# A nanobody against archaeal SRP19

The target is the signal recognition particle 19 kDa protein (SRP19) from Archaea.

Target sequence: MRDHSKWVIWPEYLDARRSRKEGRRVPLNLAIPKPTIKEIIKSAKMLDLNPVYVEDKKYPKNWWASKGLVLVDKKASKEKILKMIAQKIRELRST

Starting nanobody, numbered sequentially along the chain: EVQLVESGGGLVQAGGSLRLSCVASGINASLDWAAWYRQPPGNERDWVATISPKNINYADSVKGRFTVSRDNAKNTLYLQMNSLEPEDTATYYCWDYDRLIWGQGTLVTVSS

Folding the sequences together gives this model.
């Protein structure tokens, strides 16, 4: 019941190296290879989404490499939020 | 390089209060975007509260009982814990969202 006001953002959701069956939830043209928790936190801060870092959670289909997750405010649908974060990370990497 | 050191933990009876401190030291050791987490015995670290430049947010389990504040002149983050319950027993950690570093933790034990 805790944090019902937040979306769970797994790095795997944004990862261009993963298929949708492996956890990717954004279109490949918006996805980023090897997105990091640091990049997701920074992007969420810039988008005013009040990120909360949750360490030591493992994404089921990537438990050996998973580095946790980030909770963000539900300021839009989860799909829209994921695309906004992905786009912000792409912007950060291009500068 | 910045280091975070928590203090103020101890043994307290249920219903009691404690105030924790987290001091950031080092060059440019501001705590503009920081959080408290806690790790109950045998469990993962759970989020407690975050203070940012705009607002303070709390986990539902502590809302109304815990208060975060900050003294920027001392680079210190505080957690005032009231109405403590045995379920609040944990090691409490300070987290810096800008530098992505943890403090070493301070143990709080709440006895029934």
């Amino acid at each position: 019941m805790r944090d019902h006001s937040k979306w769970v953002i797994w790095p795997e959701y944004l990862d261009a190296r993963r298929s949708r069956k492996e956890g990717r939830r954004v279109p490949l043209n918006l996805a980023i290879p090897k997105p990091t928790i640091k990049e997701i936190i920074k992007s969420a801060k810039m988008l005013d989404l009040n990120p909360v870092y949750v360490e030591d959670k493992k994404y089921p289909k990537n438990w050996w490499a998973s580095k946790g997750l980030v909770l963000v405010d539900k300021k839009a649908s989860k799909e829209k939020i994921l695309k906004m974060i992905a786009q912000k990370i792409r912007e950060l990497r291009s500068t | 390089e910045v280091q975070l050191v928590e203090s103020g933990g101890g043994l307290v009876q249920a219903g009691g209060s404690l105030r924790l401190s987290c001091v950031a030291s080092g060059i440019n050791a501001s705590l503009d975007w920081a959080a408290w987490y806690r790790q109950p015995p045998g469990n993962e670290r759970d989020w407690v509260a975050t203070i940012s430049p705009k607002n303070i947010n709390y986990a539902d389990s502590v809302k109304g009982r815990f208060t975060v504040s900050r003294d920027n002149a001392k680079n210190t983050l505080y957690l005032q814990m009231n109405s403590l319950e045995p379920e609040d027993t944990a090691t409490y950690y300070c987290w810096d969202y800008d530098r992505l570093i943890w403090g070493q933790g301070t143990l709080v034990t709440v006895s029934s």

All structures and binding outcomes here are computed predictions, not measurements.

## The binder's W33 and W95

Carrying W33L, the binder is predicted to bind worse than the starting design, our first working design. W33, in CDR1, lies against the target's helical residue K45. With leucine there, no reliable pose emerges. A flat indole ring can cover a lysine's long hydrocarbon stem, which a small branched side chain probably does less well.

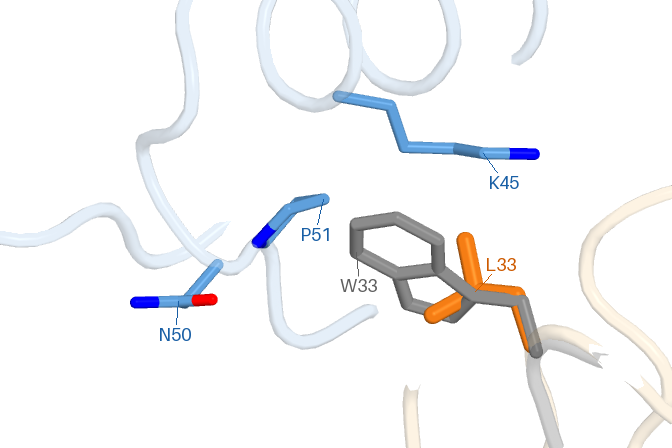
W33L overlaid on the earlier pose near K45, N50 and P51, with the old side chain gray, the new one orange and target residues blue. Here and below, any dashes link polar atoms that lie close in one sampled model; some don't hold up in repeat predictions, and the text doesn't count them.

In silico, W33F should lower affinity for the target. Phenylalanine keeps an aromatic ring at the position facing K45, yet the placement is again uncertain. Aromatic character alone seems insufficient, so tryptophan's larger surface may matter. W33 stays.

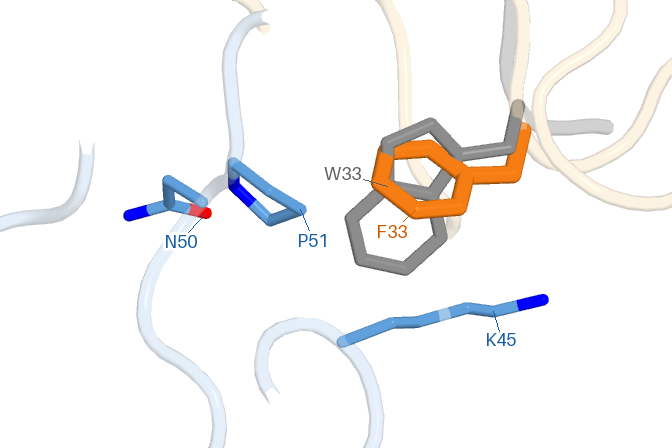
W33F with the target's K45, N50 and P51.

If the binder takes on W95E, its engagement with the target is expected to be impaired. W95, in CDR3, rests against Y53 on a target strand, and the mutant has no dependable pose. Glutamate presumably removes ring packing while putting a charge where it is hard to hydrate. W95 is kept.

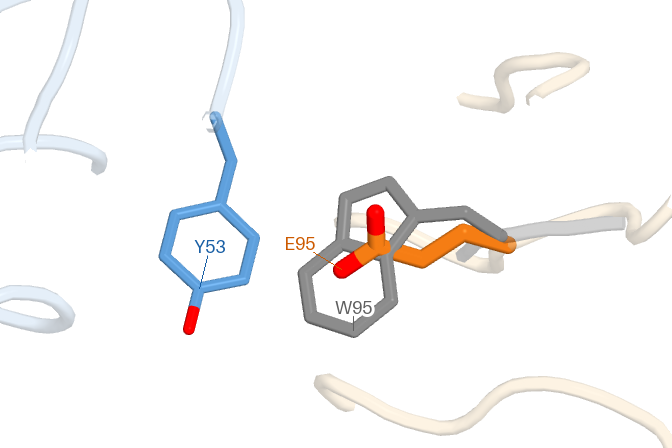
W95E overlaid on the earlier pose beside the target's Y53.

## CDR2 and the target's D48 loop

Per the model, binding after P53S+N55R moves upward relative to the working design. The binder's N55 only grazes the target's N50, whereas R55 hydrogen-bonds to it and forms a salt bridge with D48. Binder position 53 makes no lasting contact as proline or serine, and W33 picks up packing on the target's I41.

Arginine's reach and positive charge suit this acidic, polar loop, but serine could also help by relaxing CDR2, so the credit cannot be divided. Both mutations enter the working design.

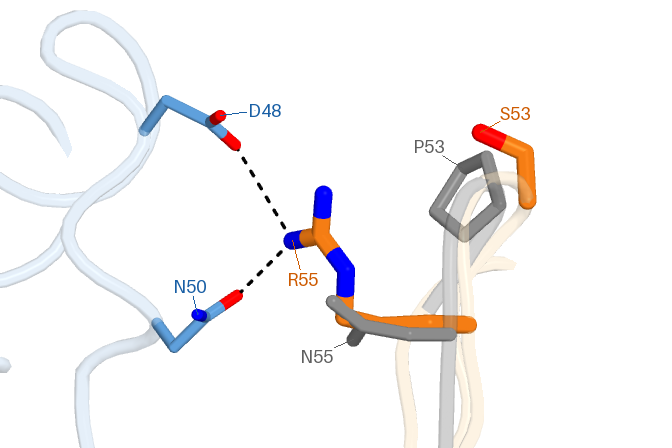
P53S+N55R with the target's D48 and N50.

## CDR3 and CDR1 around the target's I41

The Y97F+L100Y mutant, set against the working design, is predicted to be a much weaker binder. In CDR3, Y97 packs against the target's I41 and Y53 and hydrogen-bonds to the backbone of P51 and Y53, while L100 leans on K38. The mutant cannot be placed with confidence. Losing the hydroxyl at 97 may cost those hydrogen bonds, but the tyrosine at 100 could also be responsible. Neither change is kept.

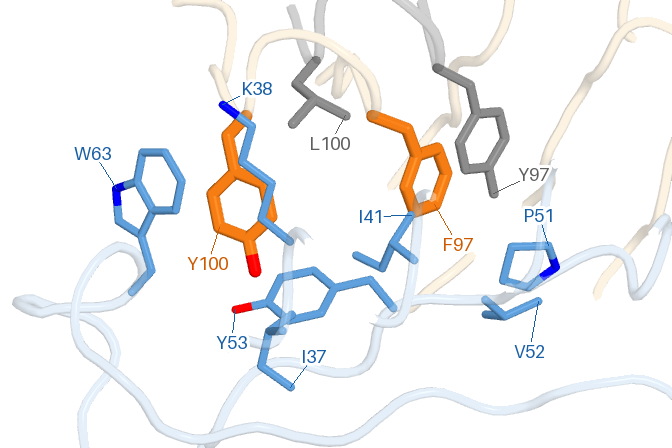
Y97F+L100Y amid target residues including K38, I41, P51 and Y53.

Carrying W33D+Y97F, the binder is expected to bind far worse than the working design. Here W33 covers the target's I41, K45 and P51, next to the surface held by Y97, and no trustworthy pose survives their replacement. Aspartate might in principle pair with K45, but it offers little to nonpolar neighbours. Because Y97F again has a companion, its own cost remains unknown, and the pair is dropped.

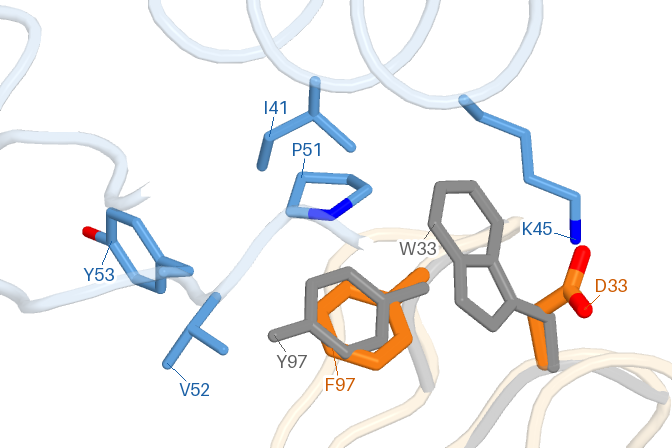
W33D+Y97F overlaid on the earlier pose near the target's I41, K45, P51 and Y53.

In silico, Y97L should sharply lower affinity. This single mutation shows that binder position 97 matters in its own right, since the pose becomes unreliable. Leucine is hydrophobic but has neither a ring to lay against I41 and Y53 nor a hydroxyl for the target's backbone, and either loss could explain the result. Y97 remains.

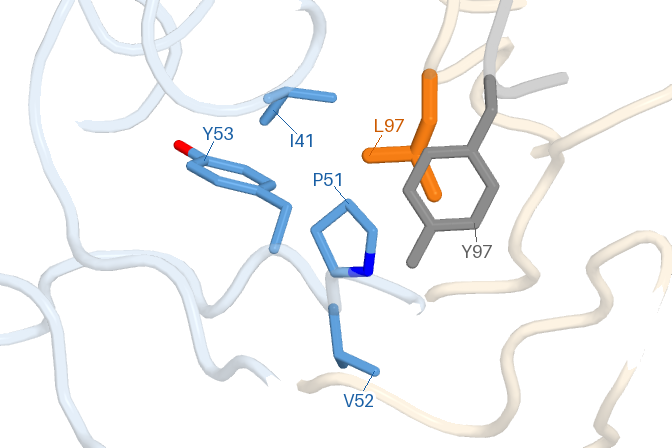
Y97L with the target's I41, P51, V52 and Y53.

If the binder takes on L100W, its engagement is predicted to be greatly enhanced. L100 reaches only the target's K38, while W100 spreads across I37, K38, I41 and Y53. The indole appears to fill a largely nonpolar patch between helix and strand that leucine leaves uncovered. W33 and Y97 give up their contacts with the target's P51, apparently a small price. W100 joins the working design.

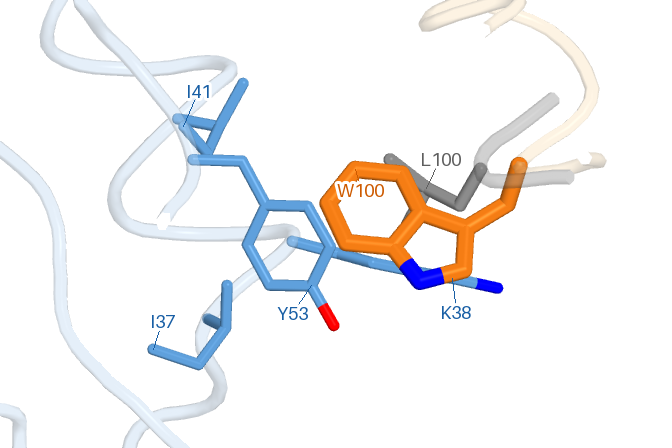
L100W with the target's I37, K38, I41 and Y53.

## CDR2 and CDR3 along the target's K45 to Y53

Per the model, S52D+I56A moves binding upward. The binder's S52, in CDR2, hardly meets the target's K45, but D52 packs against it and forms a salt bridge. Binder position 56 has no persistent contact before or after. The new charge pair is the likeliest explanation, although the mutations are not tested separately. Both are carried forward.

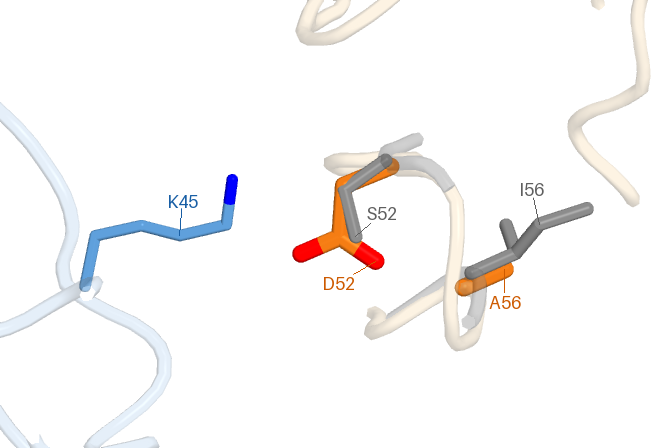
S52D+I56A with the target's K45.

The D52E+Y97N mutant is a far weaker predicted binder than the working design, and its pose is uncertain. Glutamate preserves the charge that pairs with the target's K45 but lengthens the side chain. Asparagine can hydrogen-bond, yet lacks Y97's reach and its ring against I41 and Y53. Given the Y97L result, position 97 could account for the drop, so we learn little about glutamate. Neither is adopted.

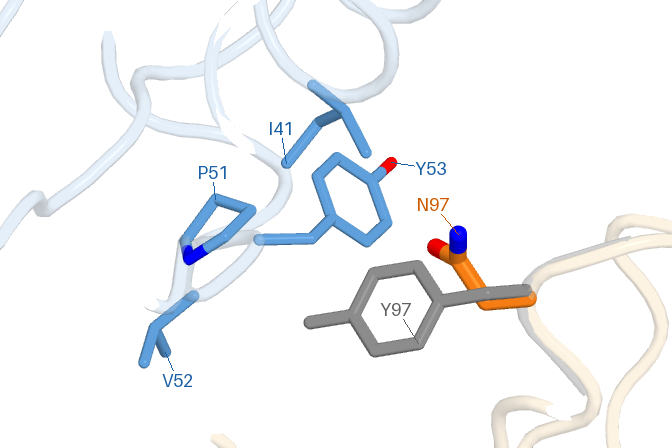
Y97N overlaid on the earlier pose near the target's I41, P51, V52 and Y53.

Carrying N57H, the binder is predicted to bind about as well as the working design. N57, in CDR2, both packs against and hydrogen-bonds to the target's N50, and histidine retains only the packing. That hydrogen bond may be worth little, or the ring may compensate for it. With no clear gain, N57 stays.

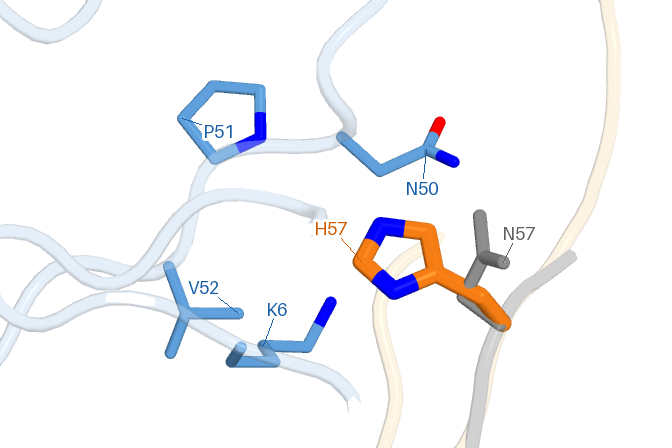
N57H with the target's K6, N50, P51 and V52.

In silico, Y97G should reduce affinity substantially. Glycine keeps none of Y97's contacts with the target's I41 and Y53. The effects spread, as the binder's W95 leaves Y53 and N57 leaves N50. New packing of W33 on P51 and R55 on N50 does not make up the difference. This suggests that Y97 also helps seat the rest of the interface, and it is retained.

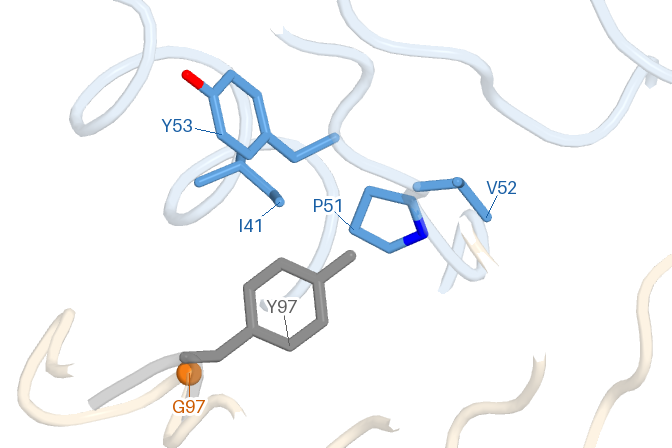
Y97G with the target's I41, P51, V52 and Y53.

If the binder takes on R55N+W100L, its engagement is expected to be severely impaired. These reversions remove the arginine that holds the target's D48 and N50 and the tryptophan that spans I37, K38, I41 and Y53. No convincing pose remains. The result agrees with the earlier gains without showing how much each reversion costs, and both are discarded.

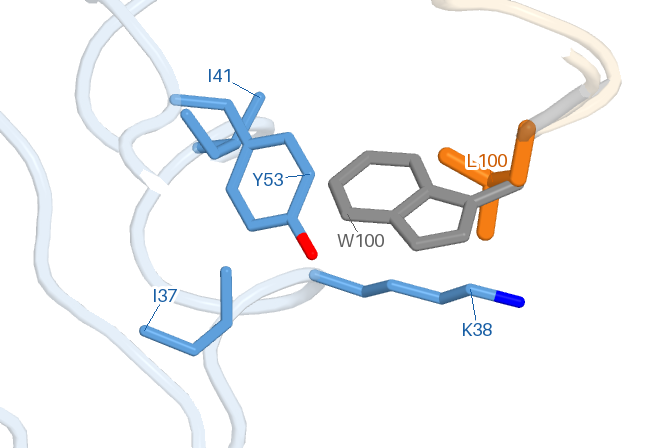
W100L overlaid on the earlier pose near the target's I37, K38, I41 and Y53.

Per the model, binding after K54R+R55Y moves steeply downward. The binder's K54 and R55 both form salt bridges with the target's D48, but neither R54 nor Y55 holds a stable contact. The binder shifts, N57 loses N50 and W100 loses I41. Positive charge at 54 does not rescue this pair, perhaps because arginine fits differently or because the charge at 55 is needed too. The working design is unchanged.

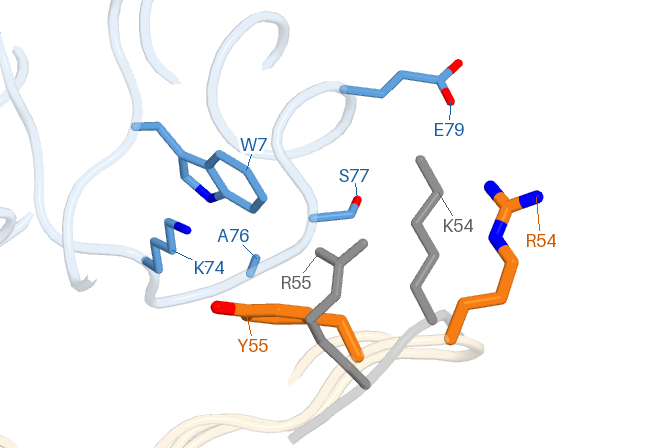
K54R+R55Y, with the old binder overlaid on the new pose, near the target's W7, K74, A76, S77 and E79.

The Y97R mutant is computed to be a much weaker binder than the working design, with no well-defined pose. Arginine is long and can donate hydrogen bonds, but it probably cannot reproduce tyrosine's fit against the target's I41 and Y53. It also brings positive charge toward a lysine-rich helix. Y97 stays.

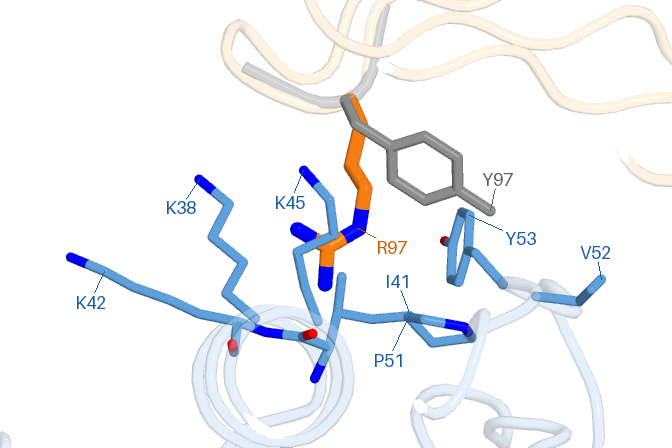
Y97R overlaid on the earlier pose among target residues including K38, I41, K42, K45 and Y53.

Carrying D52K+K54I, the binder is predicted to bind far worse. K52 still touches the target's K45, but like charges now sit where a salt bridge was. I54 cannot pair with D48 and makes no lasting contact. The pose moves, breaking R55's hydrogen bond to N50 and N57's contacts there. Both changes plausibly spoil CDR2's charge matching, and neither is kept.

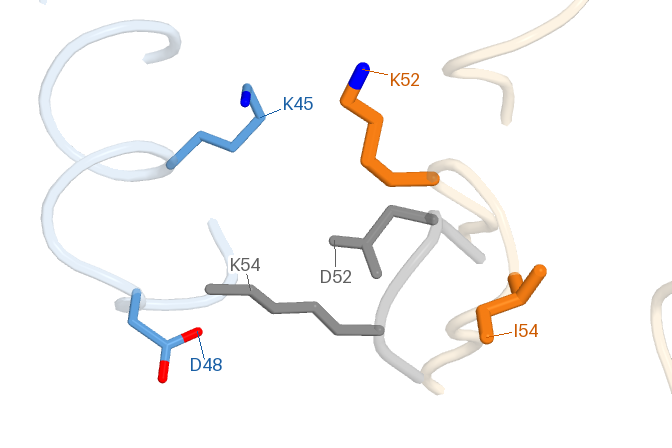
D52K+K54I with the target's K45 and D48.

In silico, R55V+Y97D should lower affinity drastically. Valine cannot supply R55's salt bridge to the target's D48 or its hydrogen bond to N50. Aspartate replaces Y97's ring with a short, charged group beside I41 and Y53. The pose is unreliable, and either mutation might be enough to cause that. Both are set aside.

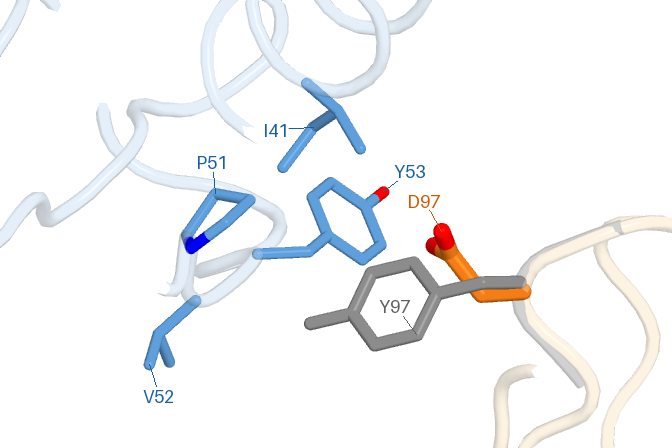
Y97D overlaid on the earlier pose near the target's I41, P51, V52 and Y53.

## The whole interface

The best design carries S52D+P53S+N55R+I56A+L100W. It has a confidently modelled interface and is predicted to bind far better than the start.

Final sequence: EVQLVESGGGLVQAGGSLRLSCVASGINASLDWAAWYRQPPGNERDWVATIDSKRANYADSVKGRFTVSRDNAKNTLYLQMNSLEPEDTATYYCWDYDRWIWGQGTLVTVSS

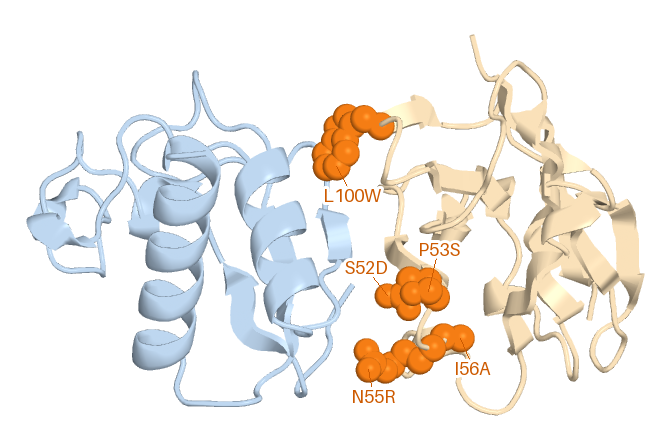
The final complex, with the target pale blue, the binder pale orange and side chains that differ from the start as orange spheres.

The predictions favor large aromatic side chains over the target's I37, K38, I41, K45 and Y53: tryptophan at binder positions 33, 95 and 100, and tyrosine at 97, which combines packing with a hydrogen bond to the target's backbone. In CDR2 they favor matched charges, with D52 facing the target's K45, and K54 and R55 facing D48. Binder position 57 accepts asparagine or histidine against N50.

The framework also makes contacts, though none is tested by mutation. The binder's Y37 hydrogen-bonds to the backbone of Y53, W47 packs against M1, K6 and V52, and E44 and R45 pair with K57 and E55, respectively. The binder's D60 sits near the target's like-charged D3, with unknown effect.

The predictions argue against shrinking the aromatic residues or replacing them with charges, and especially against replacing Y97. They also disfavor CDR2 changes that set a positive charge against K45 or strip positive charge from around D48.